# Editing a minibinder against the acetolactate synthase small subunit

The target is the acetolactate synthase small subunit from Gammaproteobacteria.

Target sequence: MKRIISVLMENAPGALSRIVGVFSQRGYNVDSLCVAPTDDASLSRLTIITHGDDKVIEQITKQVNKLIDVLKVVDLTEGTHIERELMLIKVATRTESVRAEVKRNSDIFRARIVDVNVNNYTIEITGTTDKLDAFATTMGQCAEIIESSRTGVCGLARGDRALRP

Starting binder sequence: GYEENFQAGKALAYEYREDLVYLARMTLDRGNSLDEAVTAVAGMLESYMPEDLTAEEKKIYKEAYKEVLEELLQ

All structures and binding effects described here are computed predictions, not measurements.

## Trial 1: E18K and D19R

What happens when two acidic residues in the binder's first helix turn basic?

Result: The variant ranks far lower than the parent, the best design so far. D19 forms a salt bridge with target R104 and rests against target I108, while E18 only grazes R104. The variant has no reliable modelled position on the target. Repulsion from R104 is a plausible cause, though neither edit is tested alone.

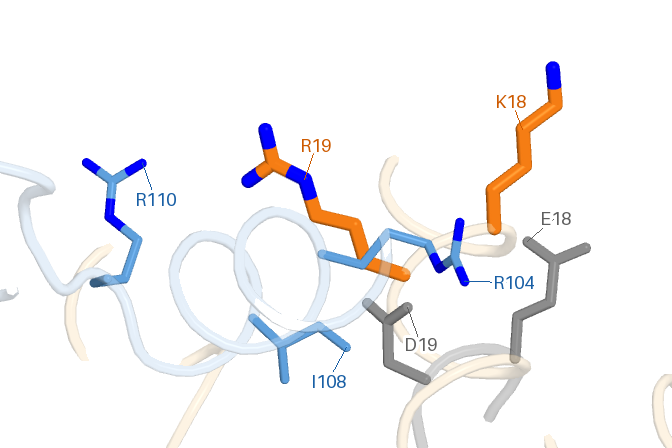
E18K and D19R near target R104, I108 and R110, with old side chains gray, new ones orange and target residues blue. Each close-up shows one of several predicted models, with close polar atoms joined by dashes; the text follows the consensus of the predictions, so the two can differ.

## Trial 2: M44D and D52Y

How does the binder fare with aspartate at 44, in its second helix, and tyrosine at loop position 52?

Result: It scores far below the parent. M44 lies against the target's hydrophobic I108 and F109, whereas D52 only brushes target R158. The variant cannot be placed with confidence. Putting a charge against that greasy patch is the likelier problem, but D52Y may contribute.

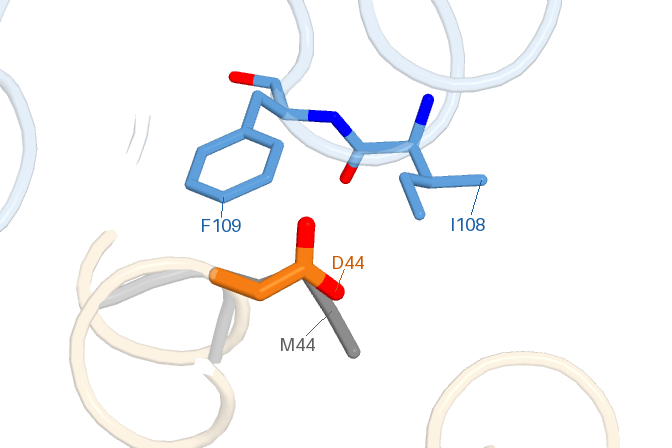
M44D by target I108 and F109, with the variant laid onto the parent's pose.

## Trial 3: L23W

What does tryptophan do in place of leucine in the first helix?

Result: This edit alone is predicted to make binding much worse. L23 nestles against target F109 and T138, and with W23 no dependable pose emerges. The space probably suits leucine but cannot take a large, rigid double ring.

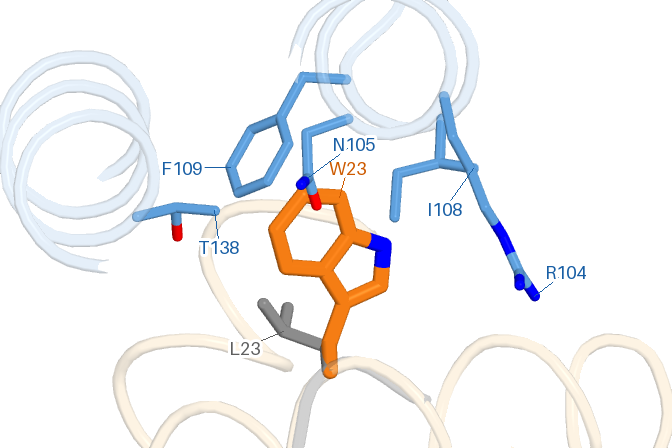
L23W among target I108, F109 and T138, with the variant overlaid on the parent's pose.

## Trial 4: R30E and A40S

What follows from reversing the charge at binder position 30 and adding a hydroxyl at 40?

Result: The pair underperforms the parent in silico. R30, in the first helix, leans on target Q141 and hydrogen-bonds to its backbone. A40, in the second, skims target F109 and A134. The variant's placement is uncertain, but glutamate cannot donate arginine's hydrogen bond, which may explain part of the drop.

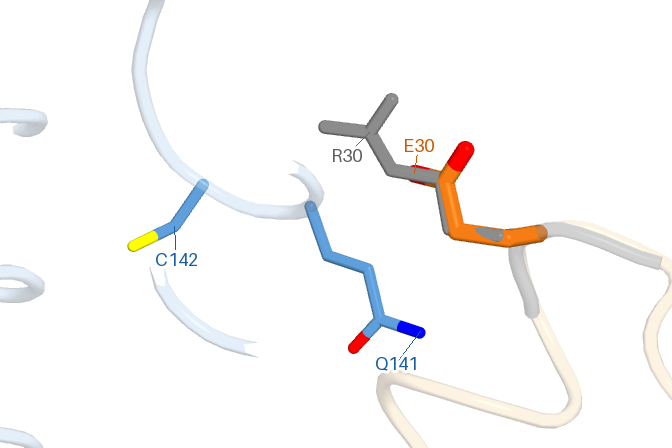
R30E beside target Q141 and C142.

## Trial 5: T27W

How does a large aromatic compare with threonine at position 27 of the first helix?

Result: T27W ranks higher and becomes the parent. T27 offers a hydrogen bond to target Q141, while W27 spreads across target T137, T138 and Q141 and hydrogen-bonds to T138. The broader coverage probably explains the gain.

Contacts shift elsewhere too. Binder M26 and R30 reach target E101, R30 through a salt bridge, while binder Y22 lets go of target N105.

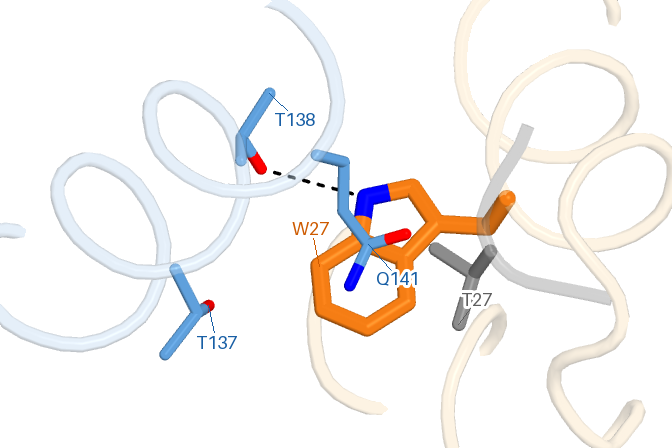
T27W with target T137, T138 and Q141.

## Trial 6: D19W and P50K

What comes of tryptophan at 19, in the first helix, together with lysine at loop position 50?

Result: The design outperforms the parent in silico by a large margin, and both edits carry forward. W19 keeps the contact with target I108 but gives up the salt bridge to target R104. Neither P50 nor K50 touches the target consistently.

Binder Y22 regains target N105, while binder E51 loses target R84 and R158. These contacts do not explain so large a gain, and neither edit can take sole credit.

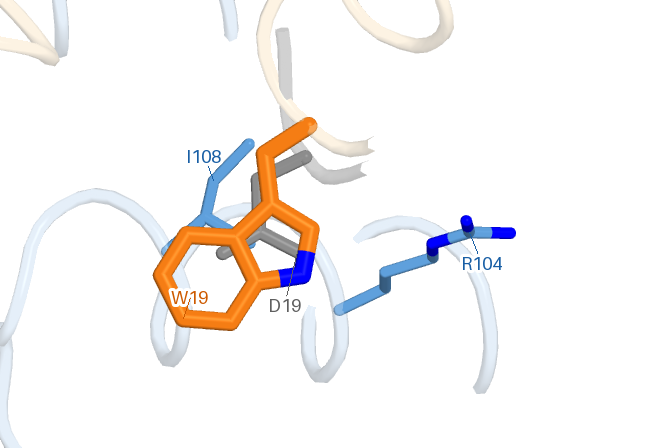
D19W next to target R104 and I108.

## Trial 7: W27Y and V38A

What is the effect of tyrosine at binder position 27 and alanine at 38, in the second helix?

Result: The variant scores below the parent. Y27 covers target T137, T138 and Q141 as W27 does, and even adds a hydrogen bond to the T138 backbone. Position 38 has no lasting target contact in either form. The smaller ring or weaker packing within the binder could be responsible, but the contacts do not say.

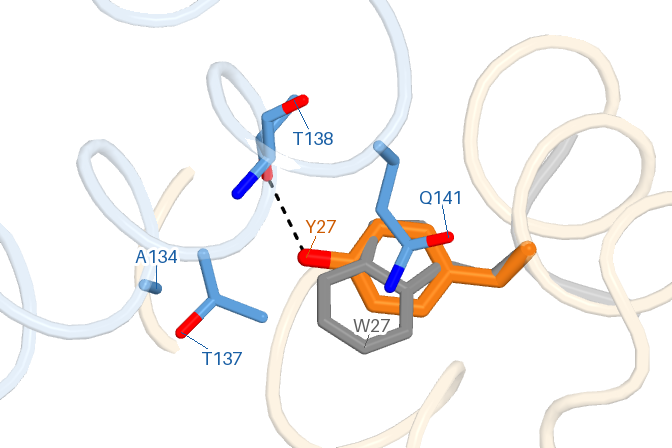
W27Y beside target T137, T138 and Q141.

## Trial 8: Y22F and Y48K

What happens when a tyrosine is replaced in each of the binder's first two helices?

Result: Predicted binding is far worse. Y22 lies along target R104, N105 and I108 and hydrogen-bonds to N105. Y48 sits against target I108 and R110 and hydrogen-bonds to the I108 backbone.

The variant finds no convincing pose. F22 lacks the hydroxyl, and K48 trades a ring for a positive charge near R110, so either could contribute.

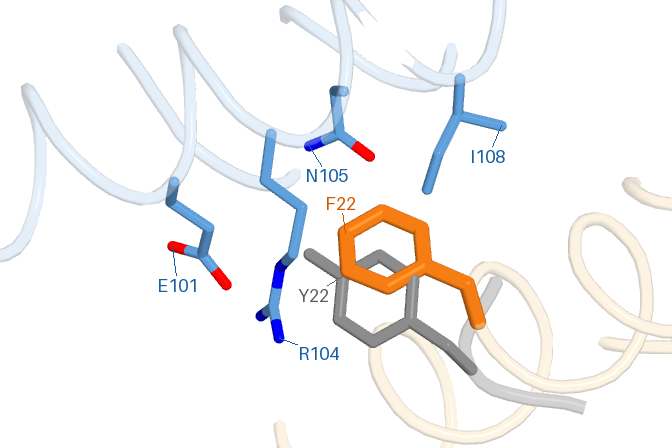
Y22F near target R104, N105 and I108.

## Trial 9: L23P and Y48R

How do proline at binder position 23 and arginine at 48 fare together?

Result: They rank far lower than the parent. L23 normally meets target F109, and Y48 meets target I108 and R110, but this variant's position is unresolved. Proline tends to break helices, and R48 would bring like charge toward R110. The two effects cannot be separated.

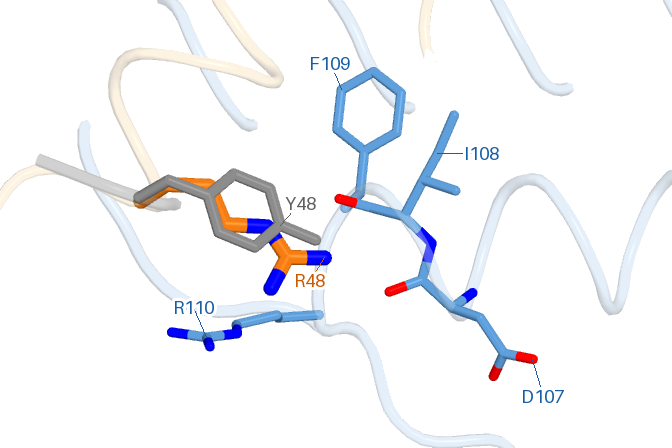
Y48R near target I108 and R110, with the variant superposed on the parent's pose.

## Trial 10: Y22H and L23I

What do histidine and isoleucine do at these neighboring sites in the first helix?

Result: The design underperforms the parent in silico. H22 keeps a hydrogen bond to target N105 and adds another to target E101, while I23 reaches target I108 as well as F109.

Further along, binder W27 and N32 lose target Q141, and binder R30 loses its salt bridge to E101. The local gains may come at the price of how the helix sits.

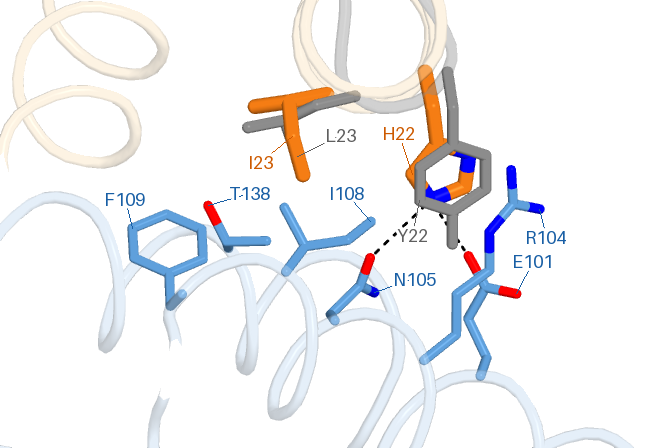
Y22H and L23I among target E101, N105, I108 and F109.

## Trial 11: R30Y and N32D

What changes with tyrosine at 30, in the first helix, and aspartate in the following loop?

Result: The pair scores far below the parent. Y30 still touches target Q141 but lacks arginine's bond to that backbone and its salt bridge with target E101. D32 keeps the hydrogen bond that N32 makes to Q141.

Binder W27 also loses its packing against target T138. Removing a positive charge and adding a negative one may be unfavorable so near E101.

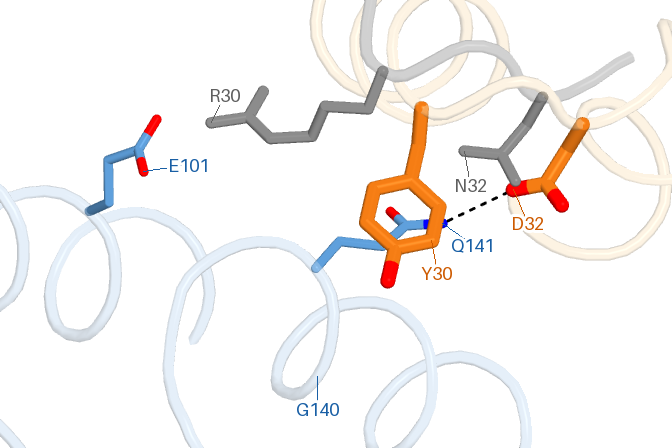
R30Y and N32D near target E101 and Q141.

## Trial 12: G43I and S47W

How does the binder respond to larger side chains at two small positions in its second helix?

Result: It is predicted to bind much worse. G43 only just meets target F109, D130, K131 and A134. S47 hydrogen-bonds to target R110, K131 and the backbone of F109. No trustworthy pose remains, suggesting that the helix lies too close to the target for this much bulk.

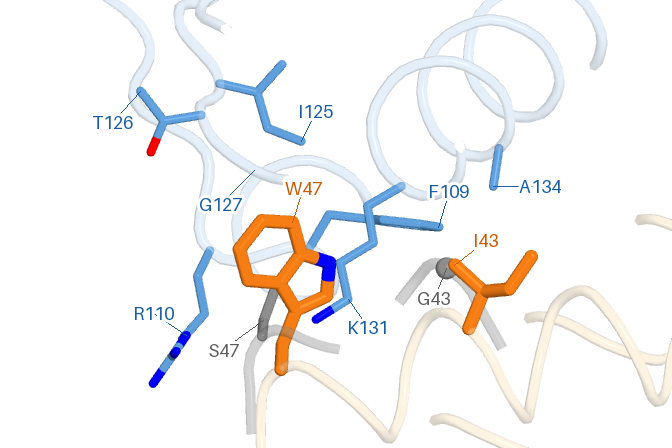
G43I and S47W by target F109, R110, K131 and A134.

## Trial 13: E46P

What does proline do in place of glutamate in the second helix?

Result: On its own, E46P ranks far lower. E46 hydrogen-bonds to target T128 and lies against target K131, despite the like charge of nearby target D130. P46 makes no persistent contact, and binder S47 loses its bond to the target's F109 backbone. Lost contacts and a distorted helix probably both matter.

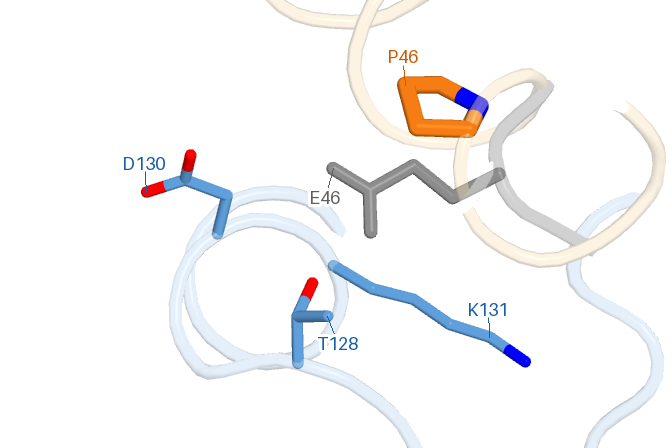
E46P near target T128, D130 and K131.

## Trial 14: G43S and S47D

What about serine at binder position 43 and aspartate at 47?

Result: The variant falls far below the parent in the ranking. S43, like glycine, hardly engages the target. D47 gains a salt bridge with target K131 but loses serine's hydrogen bond to the target's F109 backbone, and binder W27 loses packing against target T138.

Aspartate cannot donate as a hydroxyl does, which may outweigh the new charge pair. Crowding at 43 is also possible.

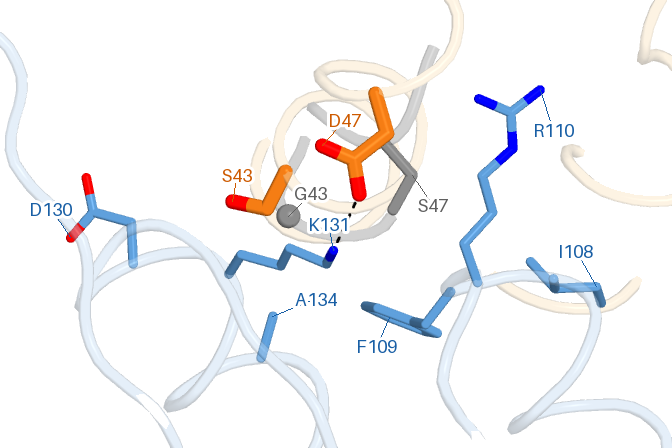
G43S and S47D near target F109, R110 and K131.

## Trial 15: M26R and R30T

What happens if the arginine at 30 moves to 26, a turn back along the first helix, leaving threonine behind?

Result: The design heavily underperforms the parent in silico. M26 rests against target E101 and Q141. R26 takes over the E101 salt bridge but leaves Q141, to which T30 hydrogen-bonds.

Binder N32 loses Q141, and binder W27 loses packing against target T138. Keeping a salt bridge to E101 is apparently not enough when the surrounding fit changes.

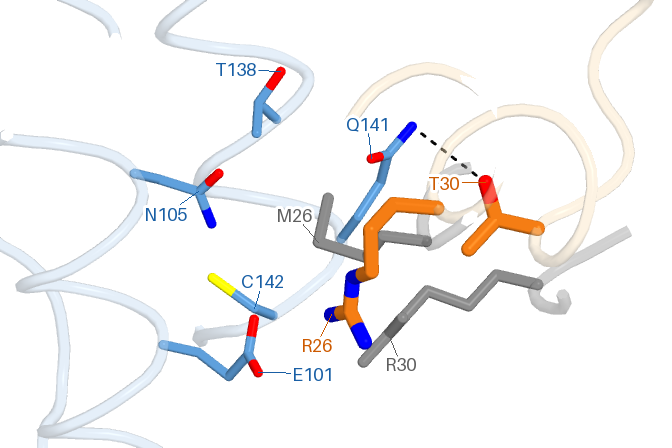
M26R and R30T with target E101, T138 and Q141.

## Trial 16: W19D and L20V

How does restoring aspartate at binder position 19 work alongside valine at 20?

Result: This design scores above the parent and replaces it. D19 recovers the salt bridge with target R104 and still touches target I108, although binder Y22 loses target N105. Position 20 has no regular target contact before or after.

The salt bridge may help, but L20V could act within the binder. Since W19 proves dispensable here, P50K may have mattered in trial 6, though it is never isolated.

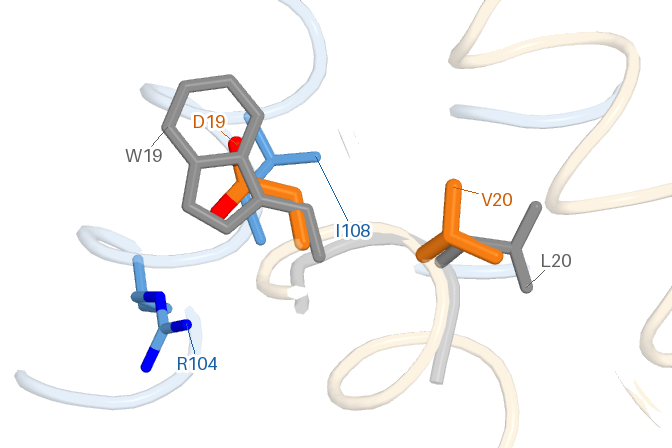
W19D and L20V near target R104 and I108.

## Trial 17: N32I and Y48W

What follows from isoleucine at loop position 32 and tryptophan at 48 in the second helix?

Result: The pair is predicted to bind far worse than the parent. I32 touches target Q141 but cannot make asparagine's hydrogen bond. W48 reproduces tyrosine's contacts with target I108 and R110.

Binder M26 loses Q141, and binder W27 loses its hydrogen bond to target T138. This hints at trouble around Q141, without clearing the larger ring at 48.

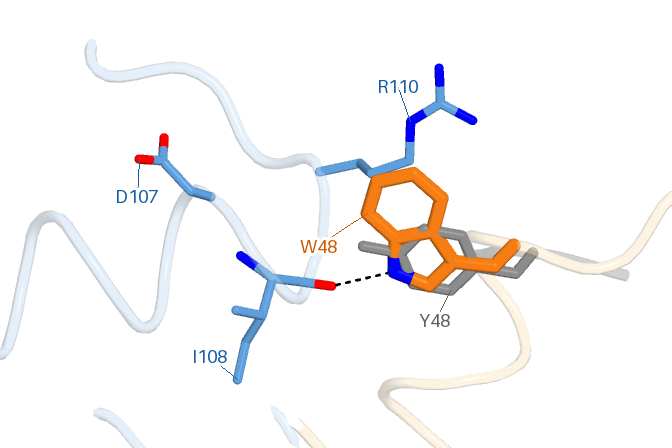
Y48W beside target I108 and R110.

## Trial 18: R30K

How does lysine compare with arginine at binder position 30?

Result: The two rank about level, and the parent is kept. K30 stays against target Q141 but lacks both the bond to its backbone and the salt bridge with target E101. Those bonds therefore look dispensable. A long, positive side chain may be what counts, since glutamate, tyrosine and threonine lack that combination, though each comes with a second edit.

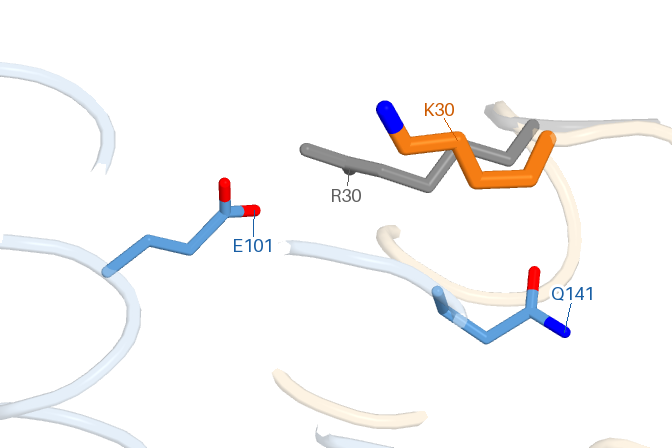
R30K near target E101 and Q141.

## Trial 19: D19W and G43W

What do tryptophans at binder positions 19 and 43 do together?

Result: They score far below the parent. W19 again keeps target I108 and drops the salt bridge to target R104. W43 presses against target D130, K131 and A134, which glycine hardly reaches, while neighboring binder E46 loses its packing against K131.

Because W19 is tolerated in trial 6, crowding at 43 is the stronger suspect. More contact need not mean a better fit.

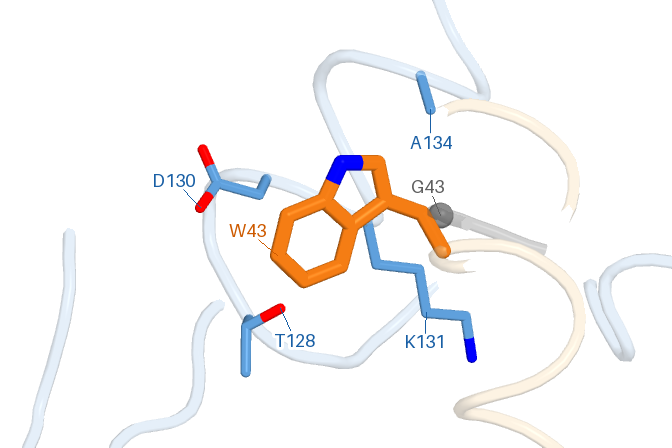
G43W among target D130, K131 and A134.

## What the target wants from a binder

The best design overall comes from trial 16 and carries L20V, T27W and P50K. It ranks far higher than the start, and its interface is predicted with confidence.

Final binder sequence: GYEENFQAGKALAYEYREDVVYLARMWLDRGNSLDEAVTAVAGMLESYMKEDLTAEEKKIYKEAYKEVLEELLQ

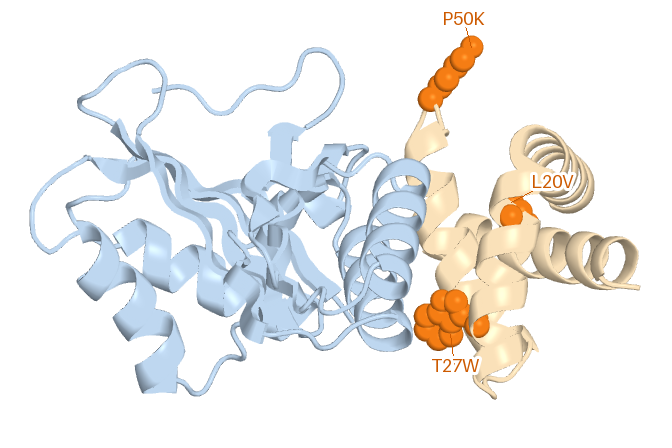
The final complex, with the target pale blue, the binder pale orange and side chains that differ from the start as orange spheres.

The predictions favor hydrophobic cover for target I108 and F109, supplied by binder Y22, L23, M44 and Y48. Tryptophan at 27, lying over target T137, T138 and Q141, is the only gain traced to a single edit. Nearby, they favor methionine at 26, arginine or lysine at 30, and asparagine at 32, all around target Q141.

Along the binder's second helix, they favor glycine at 43, glutamate at 46 for target T128 and K131, and a small hydrogen-bond donor at 47 for the target's F109 backbone. In the final model, binder D19 pairs with target R104, binder D52 with target R84 and R158, and binder K58 with target D130. V20 and K50 are worth keeping, although contacts do not explain their roles.

The predictions disfavor tryptophan at 23 and proline within the contact helices. With less certainty, because the edits come in pairs, they also disfavor bulk at 43 or 47, charge at 44, and positive residues facing target R104 or R110.